# Substitutions in a nanobody against a Caulobacter DUF1579 protein

The nanobody covered a surface of loops and strands, mixing aromatic, aliphatic and polar side chains, on a DUF1579 domain-containing protein from unclassified Caulobacter. All structures and binding outcomes were predicted, not measured.

Target sequence: MSHAPSTAAALTGVWNGRYSYDGPYAPGDFVAVLFETGGHVGGTTHEPDWTGTTADRLLYATLEGARQGCDVRFAKTYDGSGGQTHTVRYQGELSPCGTEIEGAWAVPGVCTGRFLMIRPAGKAVAVEREAVEAV

Starting nanobody: QVQLVESGGGLVQSGDSLRLSCTASGRTLSNNPMGWYRQAPGKRRELVADIKGRPNIYYADSVKGRFTISRDNTKDTVYLQMNSLKPEDTAVYYCNAKDLENEEDYWGKGTQVTVSS

Structure prediction before any mutation:
Amino acid sequence: MSHAPSTAAALTGVWNGRYSYDGPYAPGDFVAVLFETGGHVGGTTHEPDWTGTTADRLLYATLEGARQGCDVRFAKTYDGSGGQTHTVRYQGELSPCGTEIEGAWAVPGVCTGRFLMIRPAGKAVAVEREAVEAV
Amino acid sequence: QVQLVESGGGLVQSGDSLRLSCTASGRTLSNNPMGWYRQAPGKRRELVADIKGRPNIYYADSVKGRFTISRDNTKDTVYLQMNSLKPEDTAVYYCNAKDLENEEDYWGKGTQVTVSS
Repeated sequence: MSHAPSTAAALTGVWNGRYSYDGPYAPGDFVAVLFETGGHVGGTTHEPDWTGTTADRLLYATLEGARQGCDVRFAKTYDGSGGQTHTVRYQGELSPCGTEIEGAWAVPGVCTGRFLMIRPAGKAVAVEREAVEAV
Repeated sequence: QVQLVESGGGLVQSGDSLRLSCTASGRTLSNNPMGWYRQAPGKRRELVADIKGRPNIYYADSVKGRFTISRDNTKDTVYLQMNSLKPEDTAVYYCNAKDLENEEDYWGKGTQVTVSS
């Protein structure tokens, strides 16, 4: 019946991200280093320190989530840098060419917005097989 | 229980200054966004100024250059310095604090600012 696009079989790689708010706040940028195995998505992010309190001027987070076809969902949880430990929930769609993820983010009950993640076209996409017992 | 208590409102003349204060109690919110909204009669509540962190300060266009938001984390307090007040600044001003960790949004009960021409 339907099948997953072959060019979007893996999210593994480095992604440049941008997020904006449902509101008048300035947008932010981040870098995500993702890996995908069997539909499981993990990784890390870093972004400029918006708290003004860190020595290296960066905030760090971990990513944990999943991809099903074009539907990508993950939780980004800050690691304590800048005093931040909260989780931001992301839900987006992978473009047909596999180079863009666009969607919405939320801290439920508190704030919401949109995001875009991009990676260079033409990067080789590793063939993934589903993890068994690993998840 | 988190409470936000505003103070500093009042009746002033056009051109005057006021300083609003908002103190959080019941929980330390020093690493979370705090800000000020206002609502004039018959209008929707609007964001006036917000401080998420030192480089992430927002001001509405109508107050930029006249209002300054700041915070003192040792007192769990956010301030709004309002200079060159105009009659259109007349509103109830509400303090807001976002608790990102607990996923809660707190509001004060508001303080009235009235600017006569």

Numbering runs sequentially along each chain, without an antibody scheme. Each variant was compared with the parent sequence, the best design up to that point. Substitutions are always in the binder, and target residues are marked as such.

## 1. Positions 50 and 56

D to N at position 50 with N to D at position 56, both in CDR2, likely disfavored complex formation strongly. Binder D50 had hydrogen-bonded to target Y25, while N56 only grazed target W50. The variant could not be placed reliably. Asparagine accepts hydrogen bonds less strongly than aspartate, which may have contributed.

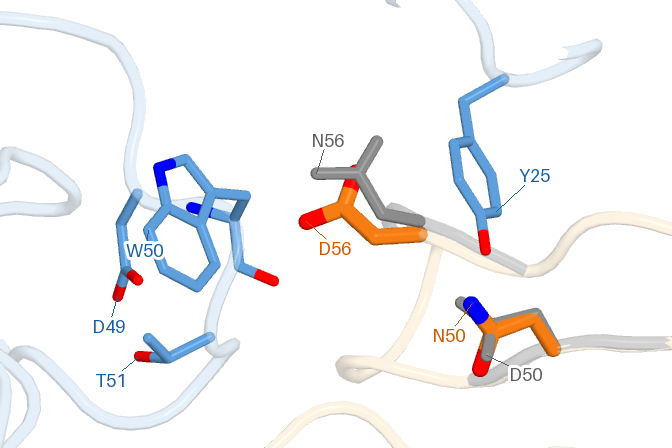
Substitutions at 50 and 56, overlaid on the parent pose near target Y25 and W50, with old side chains gray, new ones orange and target residues blue. Only one of the repeated predictions is pictured each time, with dashes for its possible hydrogen bonds; the text goes by what most predictions agree on, which may be fewer bonds.

## 2. Positions 56 and 100

N to G at position 56 with L to P at position 100 probably made a much worse binder. In CDR3, L100 had rested against target H86 and V107. No dependable pose emerged, perhaps because proline shortened this hydrophobic contact and constrained the loop.

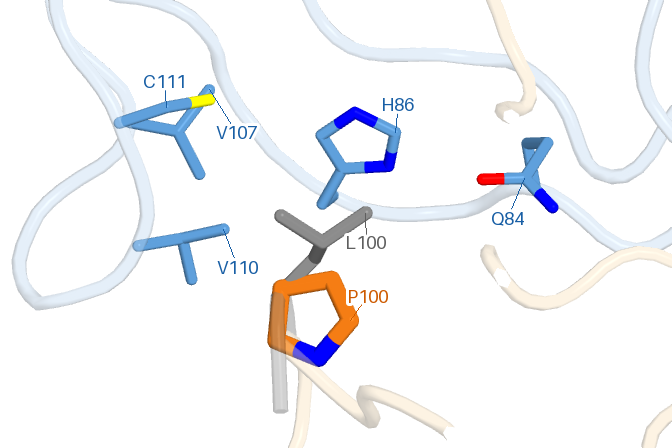
L to P at position 100, near target H86 and V107.

## 3. Positions 52 and 100

With K to F at position 52 and L to F at position 100, predicted affinity increased. In CDR2, F52 gave up lysine's hydrogen bond to target Y21 but packed against target Y25 as well as W50. F100 kept leucine's contacts and added target V110 and C111. Both rings plausibly buried more nonpolar surface, although their contributions were not separated. This variant became the parent sequence.

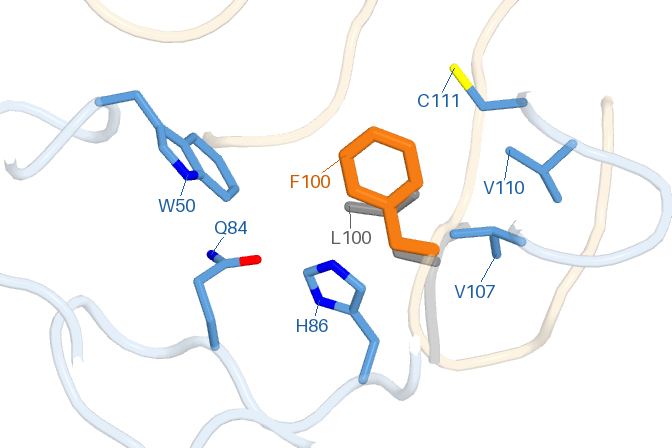
L to F at position 100, among target H86, V107, V110 and C111.

## 4. Positions 33 and 99

Given P to F at position 33 and D to I at position 99, the variant was expected to bind far less well than the parent sequence. P33 in CDR1 had lain against target Y25, and D99 in CDR3 had skimmed target V110. The pose became uncertain, possibly because phenylalanine crowded the space proline had occupied.

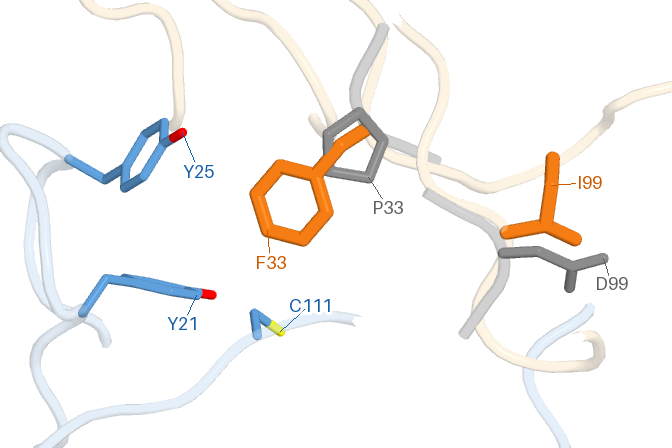
Substitutions at 33 and 99, with target Y21, Y25 and C111.

## 5. Positions 50 and 58

D to R at position 50 with Y to N at position 58 was a large predicted loss for binding. No convincing complex was obtained. Arginine reversed the charge facing target Y25, and asparagine removed the CDR2 ring lying against target P24. Either could have been responsible.

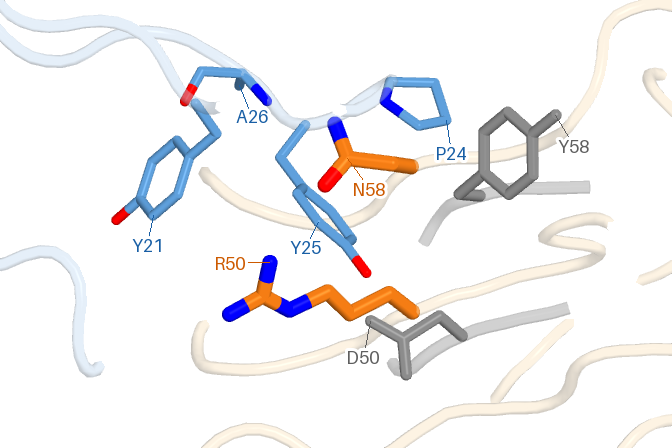
Substitutions at 50 and 58, near target P24 and Y25.

## 6. Positions 99 and 101

D to S at position 99 with E to Q at position 101 likely hindered complex formation severely. Yet S99 still grazed target V110, Q101 kept the hydrogen bond to target T85, and binder N31 gained one to the backbone of target G82. The contacts did not explain the result, though CDR3 had lost two negative charges.

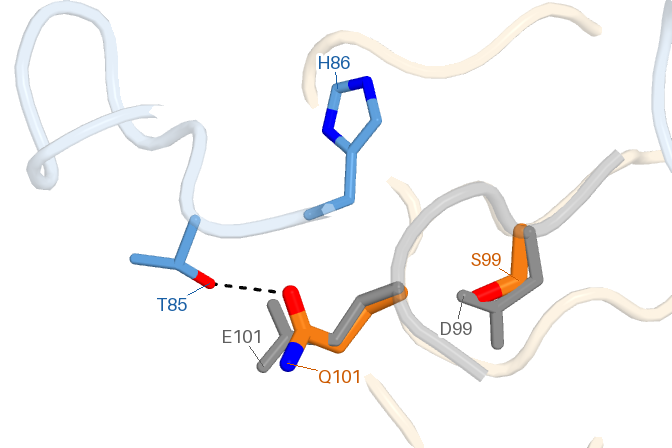
Substitutions at 99 and 101, with target T85 and H86.

## 7. Positions 58 and 103

Y to Q at position 58 with E to D at position 103 probably gave a far poorer binder. Y58 had packed against target P24, and E103 in CDR3 against target P108. The variant had no reliable pose. Removing a ring and shortening the acid may have weakened both proline contacts.

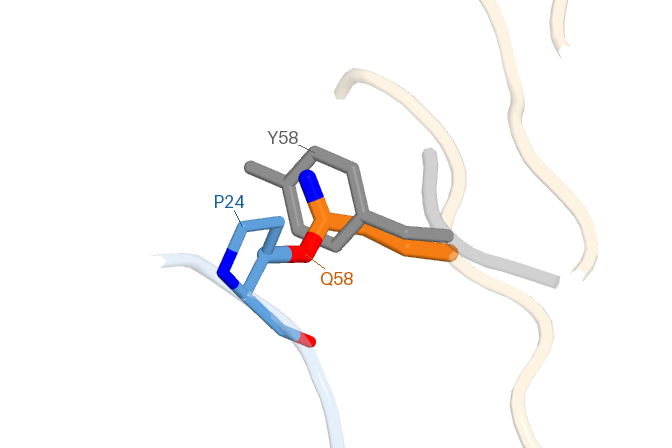
Y to Q at position 58, beside target P24.

## 8. Positions 52 and 100

With F to G at position 52 and F to N at position 100, predicted affinity fell sharply. The binder could no longer be positioned with confidence. Neither glycine nor a small amide was likely to replace the rings' packing around target Y25, W50 and V107.

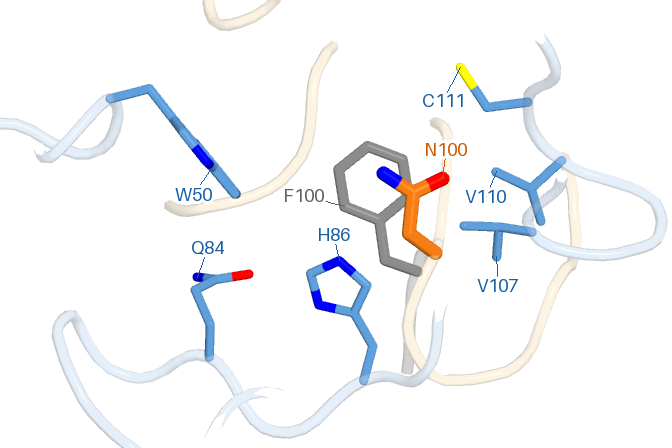
F to N at position 100, overlaid on the parent pose near target H86, V107 and V110.

## 9. Positions 30 and 31

Given S to Q at position 30 and N to A at position 31, the variant was expected to outbind the parent sequence. In CDR1, Q30 brushed target Q84, where serine had made no stable contact. A31 packed against target T51, whereas asparagine had only grazed target G82 and Q84.

Binder R54 and F100 also gained packing on target W50, and E101 on target T85. The smaller residue at 31 may have let the loops settle closer, but it was not tested alone. Both substitutions were carried forward.

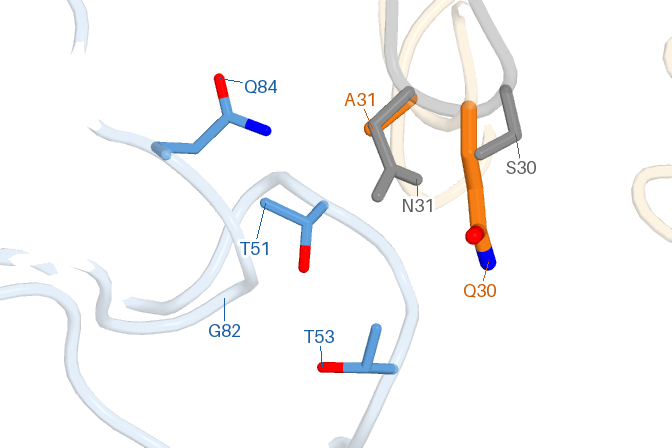
Substitutions at 30 and 31, near target T51, G82 and Q84.

## 10. Positions 100 and 103

F to Y at position 100 with E to L at position 103 was a heavy predicted loss. No trustworthy pose resulted. Tyrosine added a hydroxyl to a ring surrounded by target W50, H86, V107 and V110, while leucine could not maintain the parent's salt bridge from E103 to target R89.

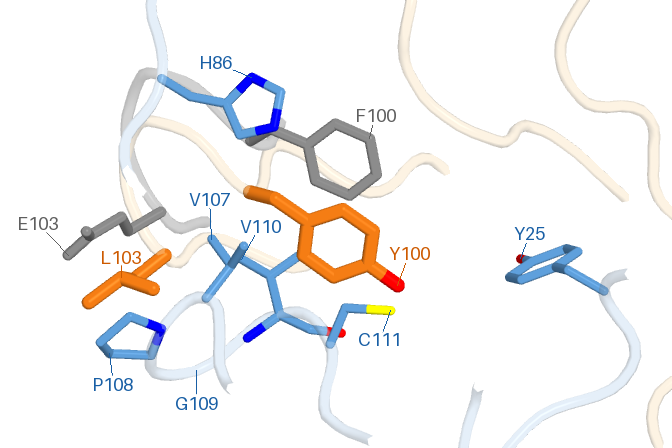
Substitutions at 100 and 103, overlaid on the parent pose near target H86, V107 and P108.

## 11. Positions 50 and 53

D to I at position 50 with G to H at position 53 likely disfavored complex formation. I50 packed against target P24 and Y25 but lost the hydrogen bond to the latter. H53, in CDR2, turned glycine's slight contacts into packing on target W50 and T51 and a hydrogen bond to the W50 backbone. However, binder R54 lost its backbone hydrogen bond to that tryptophan, and both R54 and F100 stopped packing on it. The new contacts apparently did not compensate.

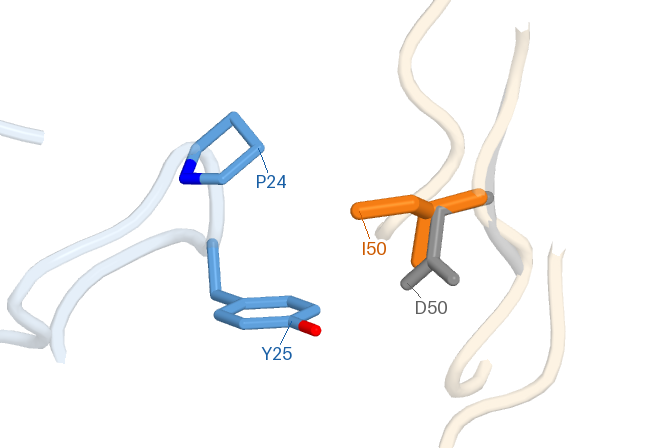
D to I at position 50, beside target P24 and Y25.

## 12. Positions 52 and 58

F to M at position 52 with Y to G at position 58 probably produced a weaker binder. Methionine preserved the packing on target Y21, Y25 and W50, but G58 scarcely reached target P24, and binder R54 lost its hold on target W50. A flexible chain may have supported this aromatic cluster less well, though the missing tyrosine could also account for the decline.

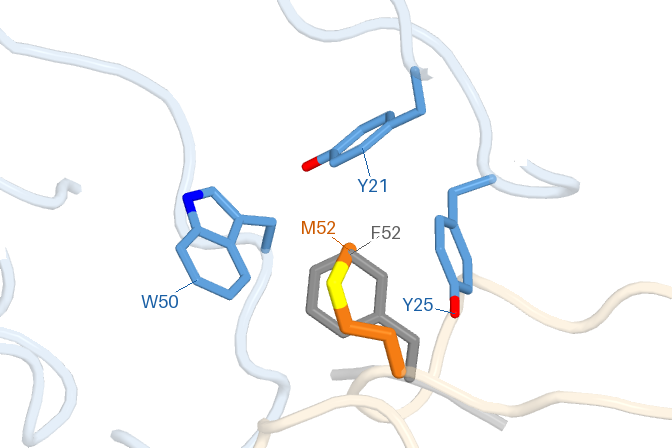
F to M at position 52, among target Y21, Y25 and W50.

## 13. Positions 52 and 105

With F to N at position 52 and D to L at position 105, predicted affinity decreased. L105 in CDR3 grazed target G109, as aspartate had. N52 retained only a slight touch on target W50, and binder A31, P33 and R54 each lost a contact. This suggested that the ring at 52 also helped seat neighboring residues.

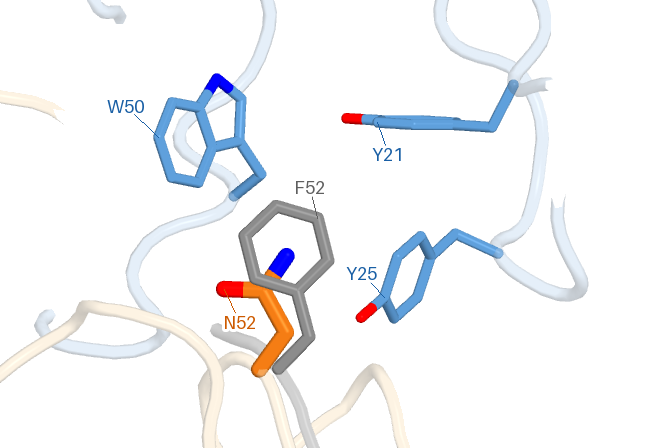
F to N at position 52, near target Y21, Y25 and W50.

## 14. Positions 50 and 100

Given D to L at position 50 and F to M at position 100, expected binding fell far short of the parent sequence. Leucine packed on target P24 and Y25 without the hydrogen bond. Methionine kept target H86 and V107 but lost W50 and V110, suggesting that it lacked the ring's breadth. Binder R54 and N56 also lost packing.

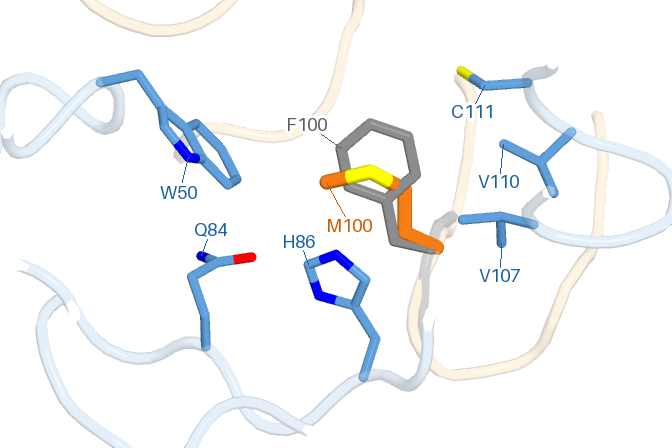
F to M at position 100, among target W50, H86, V107 and V110.

## 15. Positions 52 and 98

F to L at position 52 with K to Y at position 98 was a major predicted loss. The binding mode was unresolved. Leucine may have fitted the target's aromatic cluster poorly, or tyrosine may have been too bulky where K98, in CDR3, had lain against target V110.

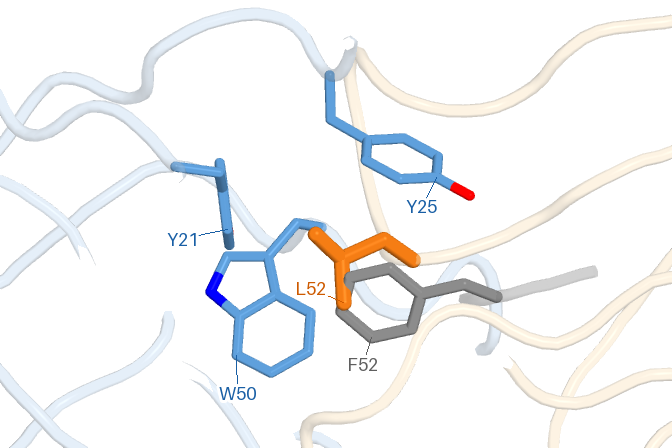
F to L at position 52, near target Y21, Y25 and W50.

## 16. Positions 30 and 52

Q to S at position 30 with F to K at position 52, both reversions, likely disfavored complex formation strongly. S30 lost the light contact with target Q84. K52 regained its hydrogen bond to target Y21 but packed only on target W50. Binder A31 left target T51 for a backbone hydrogen bond to target Q84, and P33 and R54 lost contacts. These polar gains seemed a poor exchange for the ring's packing.

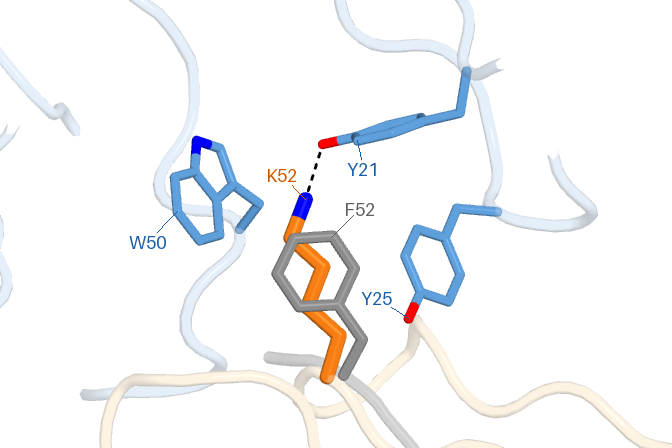
F to K at position 52, among target Y21, Y25 and W50.

## 17. Positions 50 and 103

D to T at position 50 with E to A at position 103 probably made a much weaker binder. T50 packed on target P24 and Y25 but formed no hydrogen bond. A103 lost the salt bridge to target R89 and barely reached target P108. Binder E101 also lost its hydrogen bond to the target H86 backbone. Added packing by K98 and F100 apparently could not offset these losses.

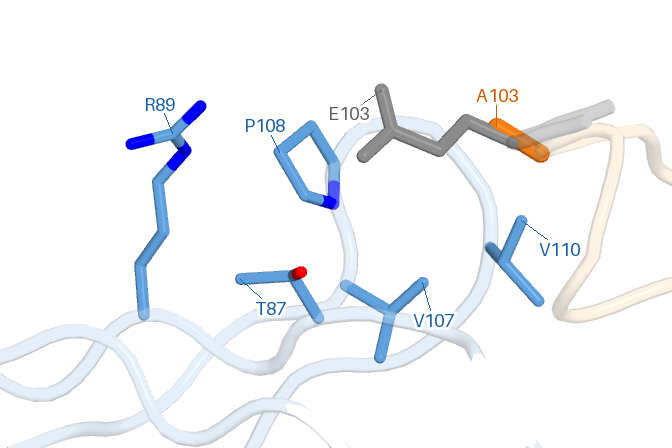
E to A at position 103, near target R89, P108 and V110.

## 18. Positions 53 and 99

With G to R at position 53 and D to R at position 99, predicted affinity dropped steeply. R53 hydrogen-bonded to target Y21 and packed on it and W50, while R99 remained marginal. The pose shifted: binder R54 and P55 found new partners, but A31, D50 and F52 lost packing on target T51, Y25 and W50, respectively. Bulk at 53 may have displaced the binder, although the added positive charge was another candidate.

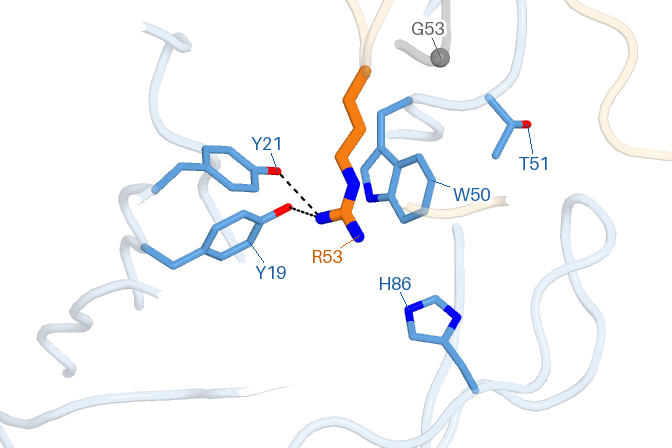
G to R at position 53, near target Y21, W50 and T51.

## The resulting design

Variant 9 was the best overall, with a confidently modelled interface and much stronger predicted binding than the start. It carried S to Q at position 30, N to A at position 31, K to F at position 52 and L to F at position 100.

Final sequence: QVQLVESGGGLVQSGDSLRLSCTASGRTLQANPMGWYRQAPGKRRELVADIFGRPNIYYADSVKGRFTISRDNTKDTVYLQMNSLKPEDTAVYYCNAKDFENEEDYWGKGTQVTVSS

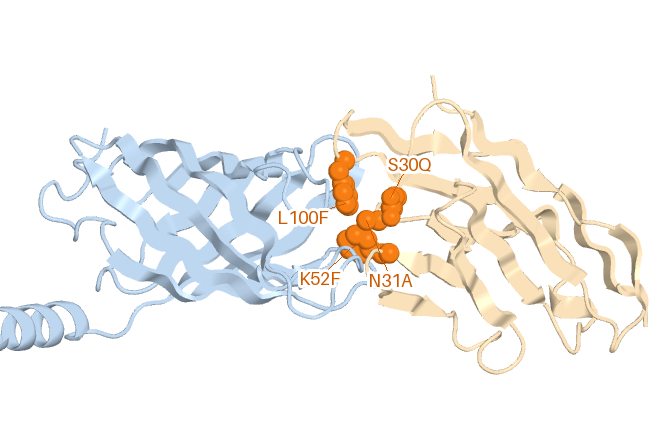
The final complex, with the target pale blue, the binder pale orange and side chains differing from the start as orange spheres.

## What the target favored

Because substitutions came in pairs, preferences at single positions remain inferences. The predictions favored two phenylalanines in the binder: F52 against target Y21, Y25 and W50, and F100 against target W50, H86, V107 and V110. Around them, they favored acids: D50 hydrogen-bonded to target Y25, E101 to target T85, and E103 paired with target R89.

Compact residues at 31 and 33 suited target T51 and Y25, with glutamine retained at 30. Y58 covered target P24, and K98 lay against target V110. Glycine at 53 appeared to leave room for the backbone of binder R54 to bond with target W50.

The predictions argued against replacing either phenylalanine or Y58, enlarging position 53, or altering the acids, including the barely contacting D99. New contacts were not enough when established ones were lost.